Designing a minibinder against a glycosyltransferase

The binder covers a surface made of one strand of the target, the helices on either side of it and the adjoining loops. Exposed hydrophobic side chains lie here among lysines and arginines. The target is a glycosyltransferase from Enterobacteriaceae, or possibly one domain of it, and the binder has 74 residues.

Target sequence: MSINDDGPKVSIYISTFNRLEKLKRAIDSVFAQDYLNWELLICDDASTDGTFEFSSELELRDDRVRYFRNESNKGACETRNLGIFNAKGKFITGLDDDDEFTPNRLSFFKKLG

Starting binder: EKLTFEELKEKLEERFKDDGVKVFLEKDDRIIIIEIKKKNVSQEIVKKINEDMYEFADFLEDPSDVMLVIELVD

In silico complex, binder last:
């Protein structure tokens, strides 16, 4: 299977707070994309439900994953800003932690390569 | 009350008219691109994008599978 790495890097940020099981589904949908040149920024608003442990382990296993955590709950808007400001991709887009990308959500970026 | 894709583009352009931002539609792919020069990125612009993009997207006639994307350019 060919890996399509020729297009621009896309930063995907997910803002989350105490919704680990939904977060896992959102993350799985990013890993299922048919476009591979992405980074995933998990932006955690001080969760206490195992999100830190899960996200830290994922960051260790895949270098496209970066985890950021607020020291205290600051709200979804500020948590999304954390992701956008730390993004290193040419394109930046968000995914809600209770939503899922379709498998071809990022296919547009293949055309740009 | 409900917006077309083109009407949303126009509202975003008006909202960001003084920020050096360009808005593009990729209608067939249902993508709205907010193009910002890297040198113009600021905490204020990022906050404005987050607050306004989600507010305006709620008014689309057909909200399914719309992707809002920030593009950083030199």
């Amino acid at each position: 299977m060919s890996i399509n790495d020729d297009g621009p890097k896309v930063s995907i940020y997910i803002s989350t707070f105490n919704r680990l099981e939904k977060l896992k589904r959102a993350i799985d949908s990013v890993f299922a994309q048919d476009y591979l040149n992405w980074e995933l920024l998990i932006c955690d608003d001080a969760s206490t439900d195992g999100t830190f442990e899960f996200s830290s382990e994922l960051e260790l296993r895949d270098d496209r994953v970066r985890y950021f955590r607020n020291e205290s709950n600051k709200g979804a808007c500020e948590t999304r800003n954390l992701g956008i400001f730390n993004a290193k991709g040419k394109f930046i887009t968000g995914l809600d932690d209770d939503d899922e990308f379709t498998p071809n959500r990022l296919s547009f970026f293949k055309k740009l390569g | 009350e409900k917006l077309t894709f083109e009407e949303l583009k126009e509202k975003l352009e008006e909202r960001f008219k003084d920020d050096g931002v360009k808005v593009f539609l990729e209608k067939d792919d249902r993508i709205i691109i907010i193009e910002i020069k890297k040198k113009n990125v600021s905490q204020e612009i990022v906050k404005k994008i987050n607050e306004d993009m989600y507010e305006f997207a709620d008014f689309l006639e057909d909200p399914s599978d719309v992707m809002l994307v920030i593009e950083l350019v030199d």

All structures and binding changes here come from a computational model, not from measurement.

At the start, the binder's third strand, Met67 to Leu72, runs along the target's Lys90 to Thr93, joined to it by backbone hydrogen bonds. The binder's second helix faces the target's Arg80, Asn81, Ile84 and Phe85, while its Glu26, Asp29, Ile31 and Ile33 gather around the target's Phe108. Each candidate adds several mutations to the parent, the best binder so far, so an outcome belongs to the whole set.

The predicted verdict on Val69Phe, Glu71Leu and Leu72Gln is that binding worsens. Binder Phe69 reaches more of the target, adding Thr93 and Leu106, and Gln72 finds new backbone hydrogen bonds. Leu71, however, cannot keep glutamate's salt bridge to the target's Lys90, and binder Val66 loses its hydrogen bond to Arg105. These losses may outweigh the gains.

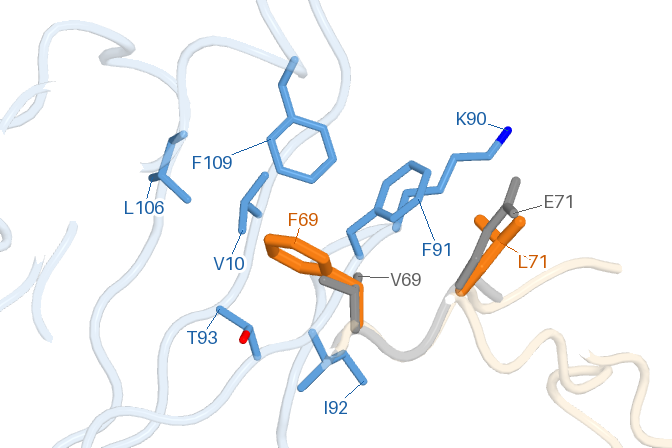
Val69Phe and Glu71Leu near the target's Lys90, Phe91 and Phe109, with old side chains gray, new ones orange and target residues blue. Dashes in these pictures mark polar contacts in a single prediction; some don't hold up in repeat predictions, and the text doesn't count them.

Next come Ile31Ser, Tyr54Phe, Met67Ala and Glu71Asn, and the predicted call is reduced binding. Serine gives up packing against the target's Phe108, and alanine is too short to fill methionine's place against Thr93, Arg105 and Phe109. Asn71 offers the target's Lys90 only a neutral hydrogen bond. Less buried surface and weaker charge pairing are plausible causes.

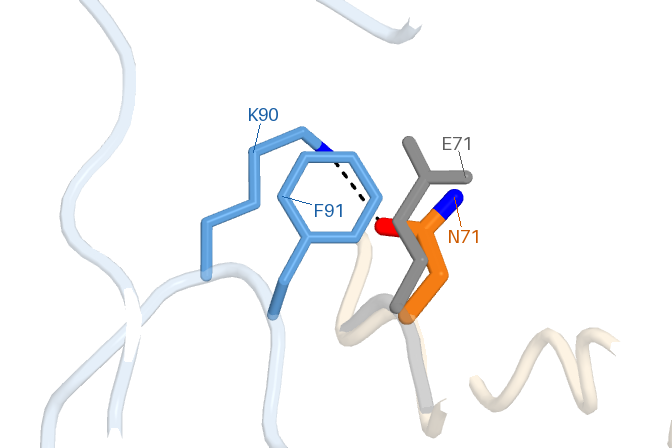
Glu71Asn beside the target's Lys90 and Phe91.

Carrying Ile33Leu, Asn50Gly, Glu51Asp and Leu72Ile, the binder is predicted to bind about as well as the parent, which stays. Glycine drops the hydrogen bond to the target's Asn81, but neighbouring Asp51 supplies one, perhaps compensating. Binder residue 33 shifts from Phe108 to Phe91, and Ile72 still rests on the target's Ile92.

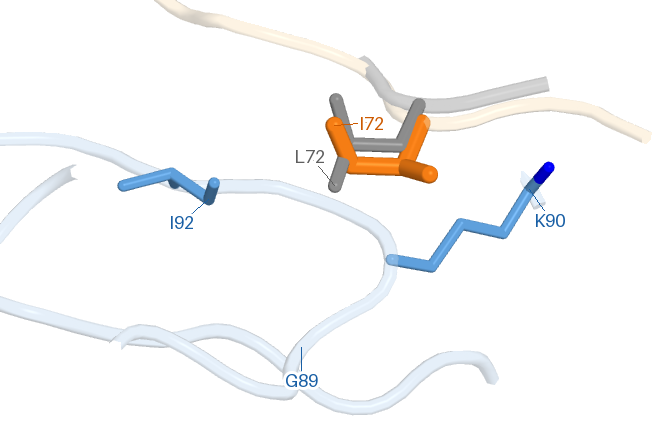
Leu72Ile with the target's Gly89, Lys90 and Ile92.

In the model, Ile31Leu, Ile33Phe, Gln43Pro and Glu51Leu appear to compromise binding. Binder residues 31 and 43 keep their partners, Phe108 and Phe85, and Phe33 adds Phe91. Yet binder Asn50 loses its hydrogen bond to Asn81, and Leu72 loses one to Lys90. Proline, lacking a backbone NH, may disturb the second helix.

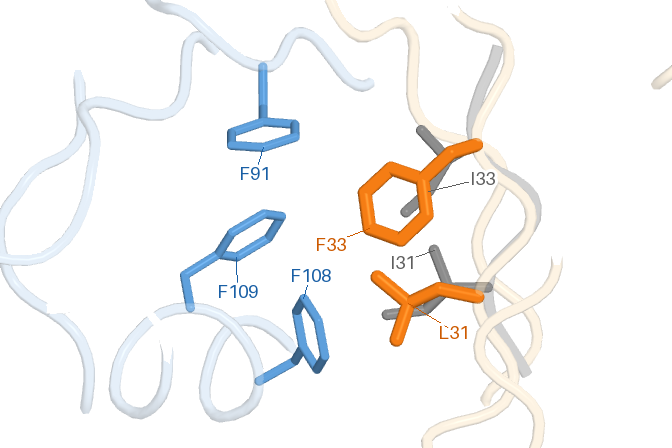
Ile33Phe and Ile31Leu near the target's Phe91, Phe108 and Phe109.

The Ile31Val, Gln43Asp and Lys47Arg candidate shows essentially unchanged predicted binding and is not kept. The shorter Val31 and Asp43 still touch the target's Phe108 and Phe85. Arg47, where lysine only grazed Asn81, forms a salt bridge with the target's Glu78. Exposed charge pairs compete with water and often add little.

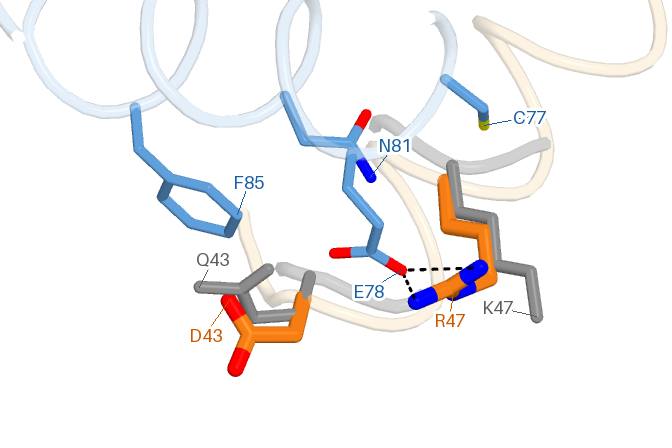
Lys47Arg and Gln43Asp near the target's Glu78, Asn81 and Phe85.

For Glu26Arg, Ile33Met and Leu72Phe, the computed verdict is worse binding. Binder residues 26 and 33 both leave the target's Phe108, for Leu112 and Phe91 respectively. Phe72 keeps leucine's contact with Ile92 but loses a hydrogen bond to Lys90. Thinner cover over Phe108 may contribute, although the earlier Ile33Leu candidate loses the same contacts with it and holds steady.

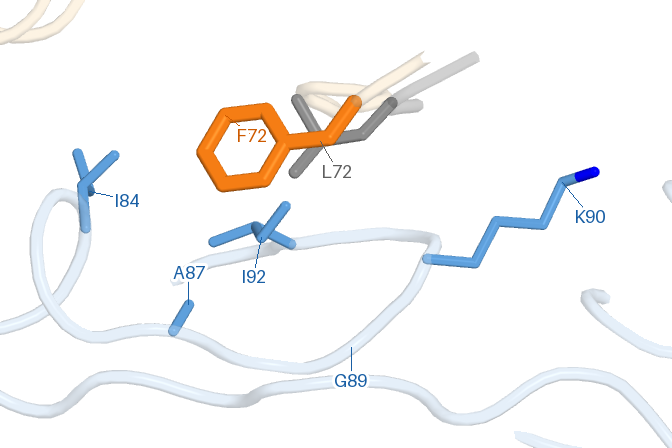
Leu72Phe beside the target's Ile84, Lys90 and Ile92.

With Leu68Ile, Val69Ile, Ile70Thr and Leu72Ala, the predicted call is greatly reduced binding. The model cannot place this binder reliably, so there are no new contacts to read. In the parent, Ile70 lies against the target's Ile84 and Ile92, and Leu72 against Ile92. Making one polar and the other small plausibly undermines the strand pairing.

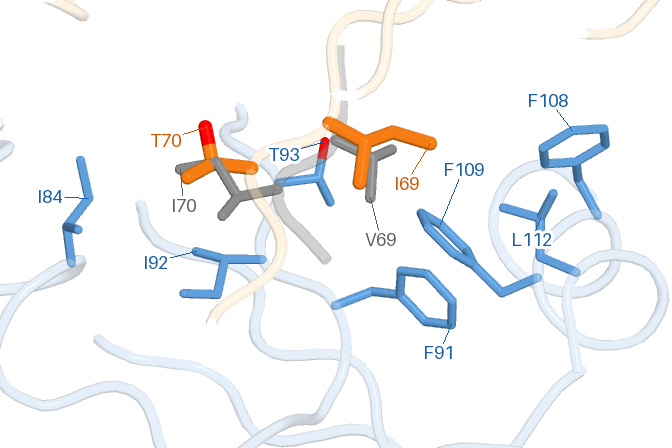
Val69Ile and Ile70Thr with the target's Ile84, Phe91, Ile92 and Phe109.

Carrying Val46Ile, Glu51Asp, Tyr54Lys and Leu72Gln, the binder is expected to be weaker than the parent. Tyrosine's ring lay against the target's Arg80, whereas lysine hardly reaches it and brings a like charge. Ile46 keeps Ile84 but loses Asn81. Gln72 again bonds to the backbone of the target's Ala87 and Gly89, without rescuing the set.

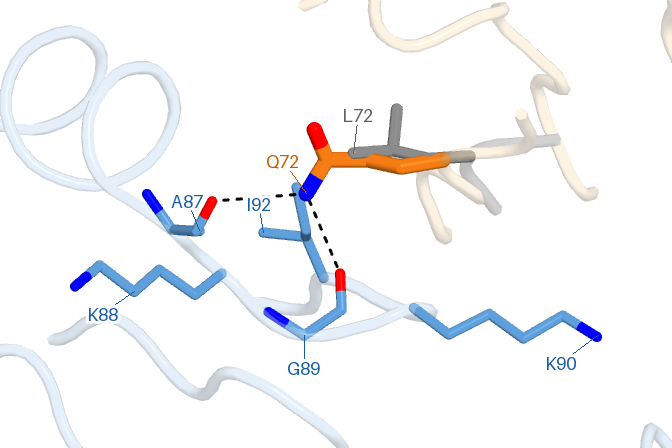
Leu72Gln near the target's Ala87, Gly89, Lys90 and Ile92.

According to the model, Glu26Met, Val66Glu and Val73Gln appear to weaken binding. Met26 moves from the target's Phe108 to Leu112, and residue 73 stays marginal. Glu66 might seem a natural partner for the target's Arg105, but it scarcely touches it, and the backbone hydrogen bond made by Val66 disappears. Opposite charges need suitable geometry to pair.

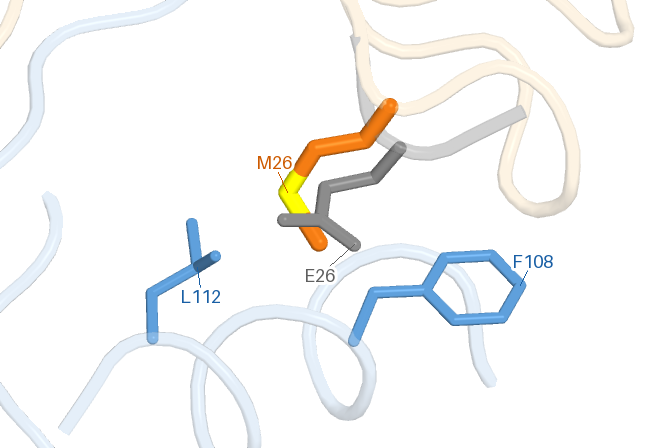
Glu26Met near the target's Phe108 and Leu112.

The Ile31Leu, Leu68Thr and Leu72Trp candidate shows poorer predicted binding. All three positions keep their contacts, and Trp72 adds a hydrogen bond to the backbone of the target's Gly89. Binder Val69 trades Phe91 for Thr93, which hints at a shifted strand, but the contacts do not really explain the result.

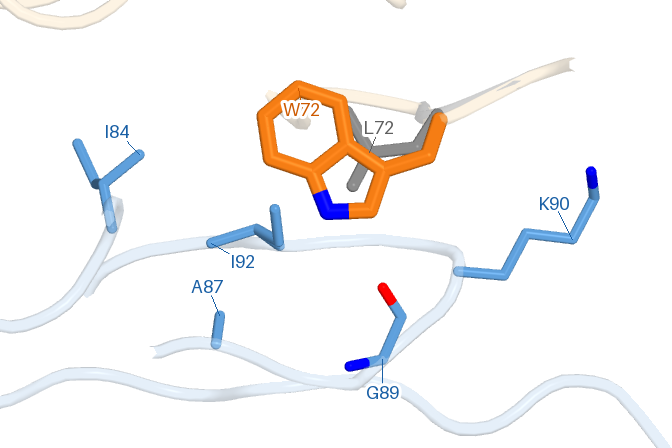
Leu72Trp beside the target's Gly89, Lys90 and Ile92.

The predicted verdict on Ile31Glu, Asp65Ser and Glu71Phe is much worse binding. Glu31 puts a charge against the target's Phe108 where a hydrocarbon sat, and Phe71 keeps its packing but forfeits the Lys90 salt bridge. Ser65 loses only faint contacts, while binder Val66 and Leu72 each lose a backbone hydrogen bond. Mismatched chemistry at 31 and 71 is a likely cause.

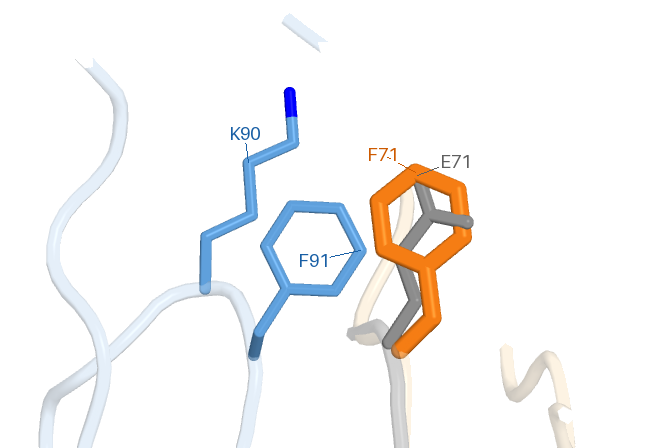
Glu71Phe against the target's Lys90 and Phe91.

Turning to Phe5Ile, Phe16Leu, Glu26Asp and Ser42Thr, the predicted call is enhanced binding, and this candidate becomes the parent. Binder residues 5 and 16, in the first helix, have no stable target contact. Asp26 largely withdraws from Phe108, and Thr42, like serine, only brushes Phe85. Elsewhere, binder Lys47 gains Asn81 and Asn50 bonds to the backbone of Cys77, while Val69 loses Phe91 and Phe109. The benefit may be indirect, through how the binder's helices settle.

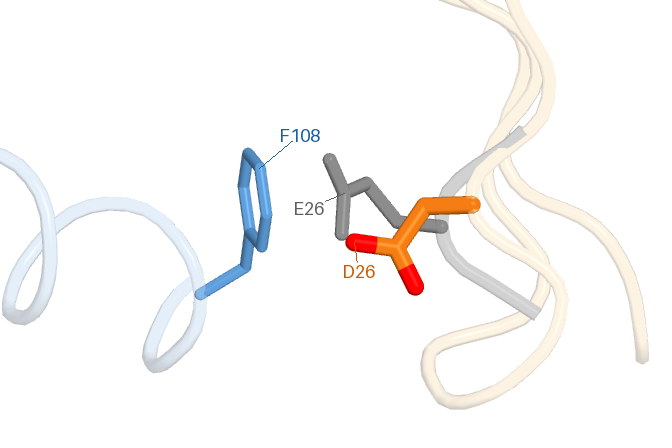
Glu26Asp beside the target's Phe108.

Carrying Asp26His, Val46Ile, Tyr54Phe and Ile70Glu, the binder is predicted to be weaker than its new parent. His26 regains the target's Phe108, and residues 46 and 54 keep their packing. Glu70 preserves the backbone pairing with Ile92 but loses side-chain contact with both Ile84 and Ile92. A carboxylate suits that hydrophobic spot poorly and is the leading suspect.

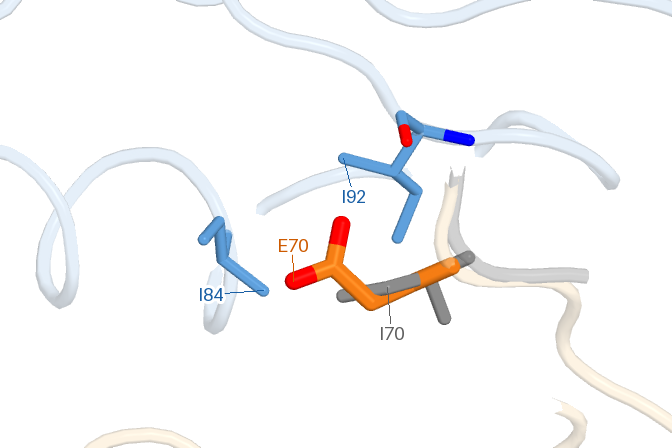
Ile70Glu near the target's Ile84 and Ile92.

In the model, Lys2Leu, Asn50Asp and Leu68Phe appear to boost binding, and all three pass into the next parent. Asp50 exchanges hydrogen bonds to the target's Cys77 and Asn81 for a salt bridge with Arg80. Phe68 keeps the backbone bond to Thr93, residue 2 stays off the interface, and binder Val69 regains Phe91 and Phe109. Either the charge pair or the restored packing could contribute.

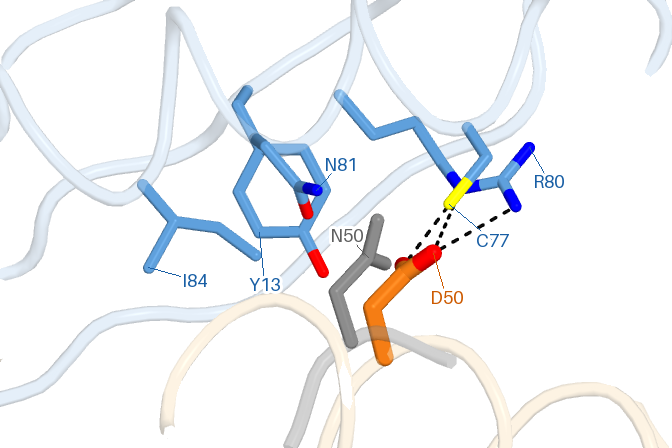
Asn50Asp among the target's Cys77, Arg80, Asn81 and Ile84.

The Ile31Val, Asp50Asn and Ala57Lys candidate shows about the same predicted binding, so the parent stays. Val31 again holds the target's Phe108. Asn50 replaces the salt bridge with hydrogen bonds to Cys77, Arg80 and Asn81, while Lys57 reaches the target's Asp96, where alanine had no contact. The Arg80 salt bridge thus seems dispensable, at least alongside these other mutations.

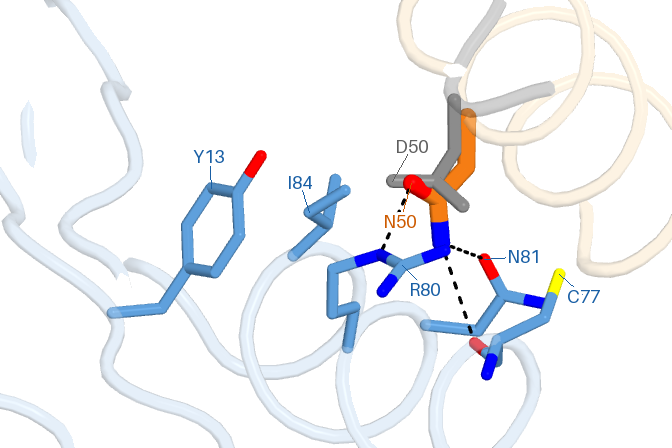
Asp50Asn among the target's Cys77, Arg80, Asn81 and Ile84.

For Asp50Gln, Met53Val, Tyr54Phe and Met67Trp, the computed verdict is worse binding. Gln50 leaves the target's Arg80 for Ile84, and Val53 loses a faint touch on Tyr13. The parent's Tyr54 lies against Arg80 and hydrogen-bonds to Asp96, but Phe54, lacking the hydroxyl, keeps neither contact. Trp67 adds the target's Phe101 and Leu106, while binder Ser64 loses its bond to Arg105. The extra packing apparently cannot repay these losses.

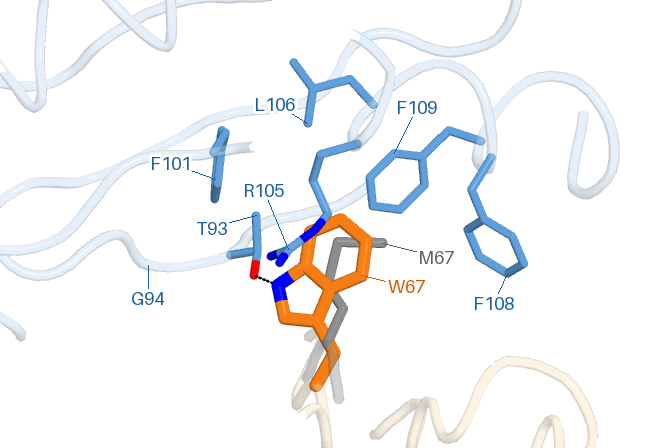
Met67Trp among the target's Phe101, Arg105, Leu106 and Phe109.

The best design overall carries Lys2Leu, Phe5Ile, Phe16Leu, Glu26Asp, Ser42Thr, Asn50Asp and Leu68Phe. It is predicted to bind far better than the starting binder, with a confidently modelled interface.

Final binder: ELLTIEELKEKLEERLKDDGVKVFLDKDDRIIIIEIKKKNVTQEIVKKIDEDMYEFADFLEDPSDVMFVIELVD

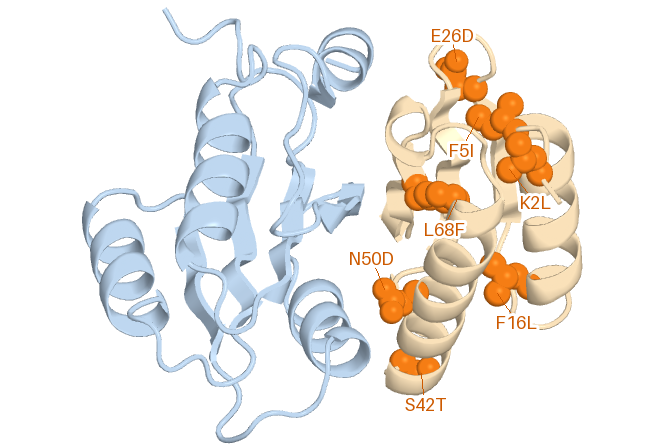
The whole final complex, with the target pale blue, the binder pale orange and side chains that differ from the start as orange spheres.

The predictions favor a binder strand paired with the target's Lys90 to Thr93. Along it, they favor methionine at 67 and valine at 69 against the target's Phe109, isoleucine at 70 against Ile84 and Ile92, glutamate at 71 for Lys90, and leucine or isoleucine at 72. The target's Phe108 is best met by isoleucine or valine at binder position 31, with Asp29 nearby to pair with Lys111. On the binder's second helix, the favored choices are valine at 46 against Ile84, aspartate or asparagine at 50 facing Arg80, and tyrosine at 54 to reach Arg80 and Asp96.

Since no mutation is tested alone, the cautions are inferences too. The predictions disfavor polar or charged side chains at binder positions 31 and 70, replacing Glu71 or Tyr54, and adding aromatic bulk at 67, 69 or 72. They favor side chains that match the target's chemistry and preserve the strand pairing over those that simply touch more of it.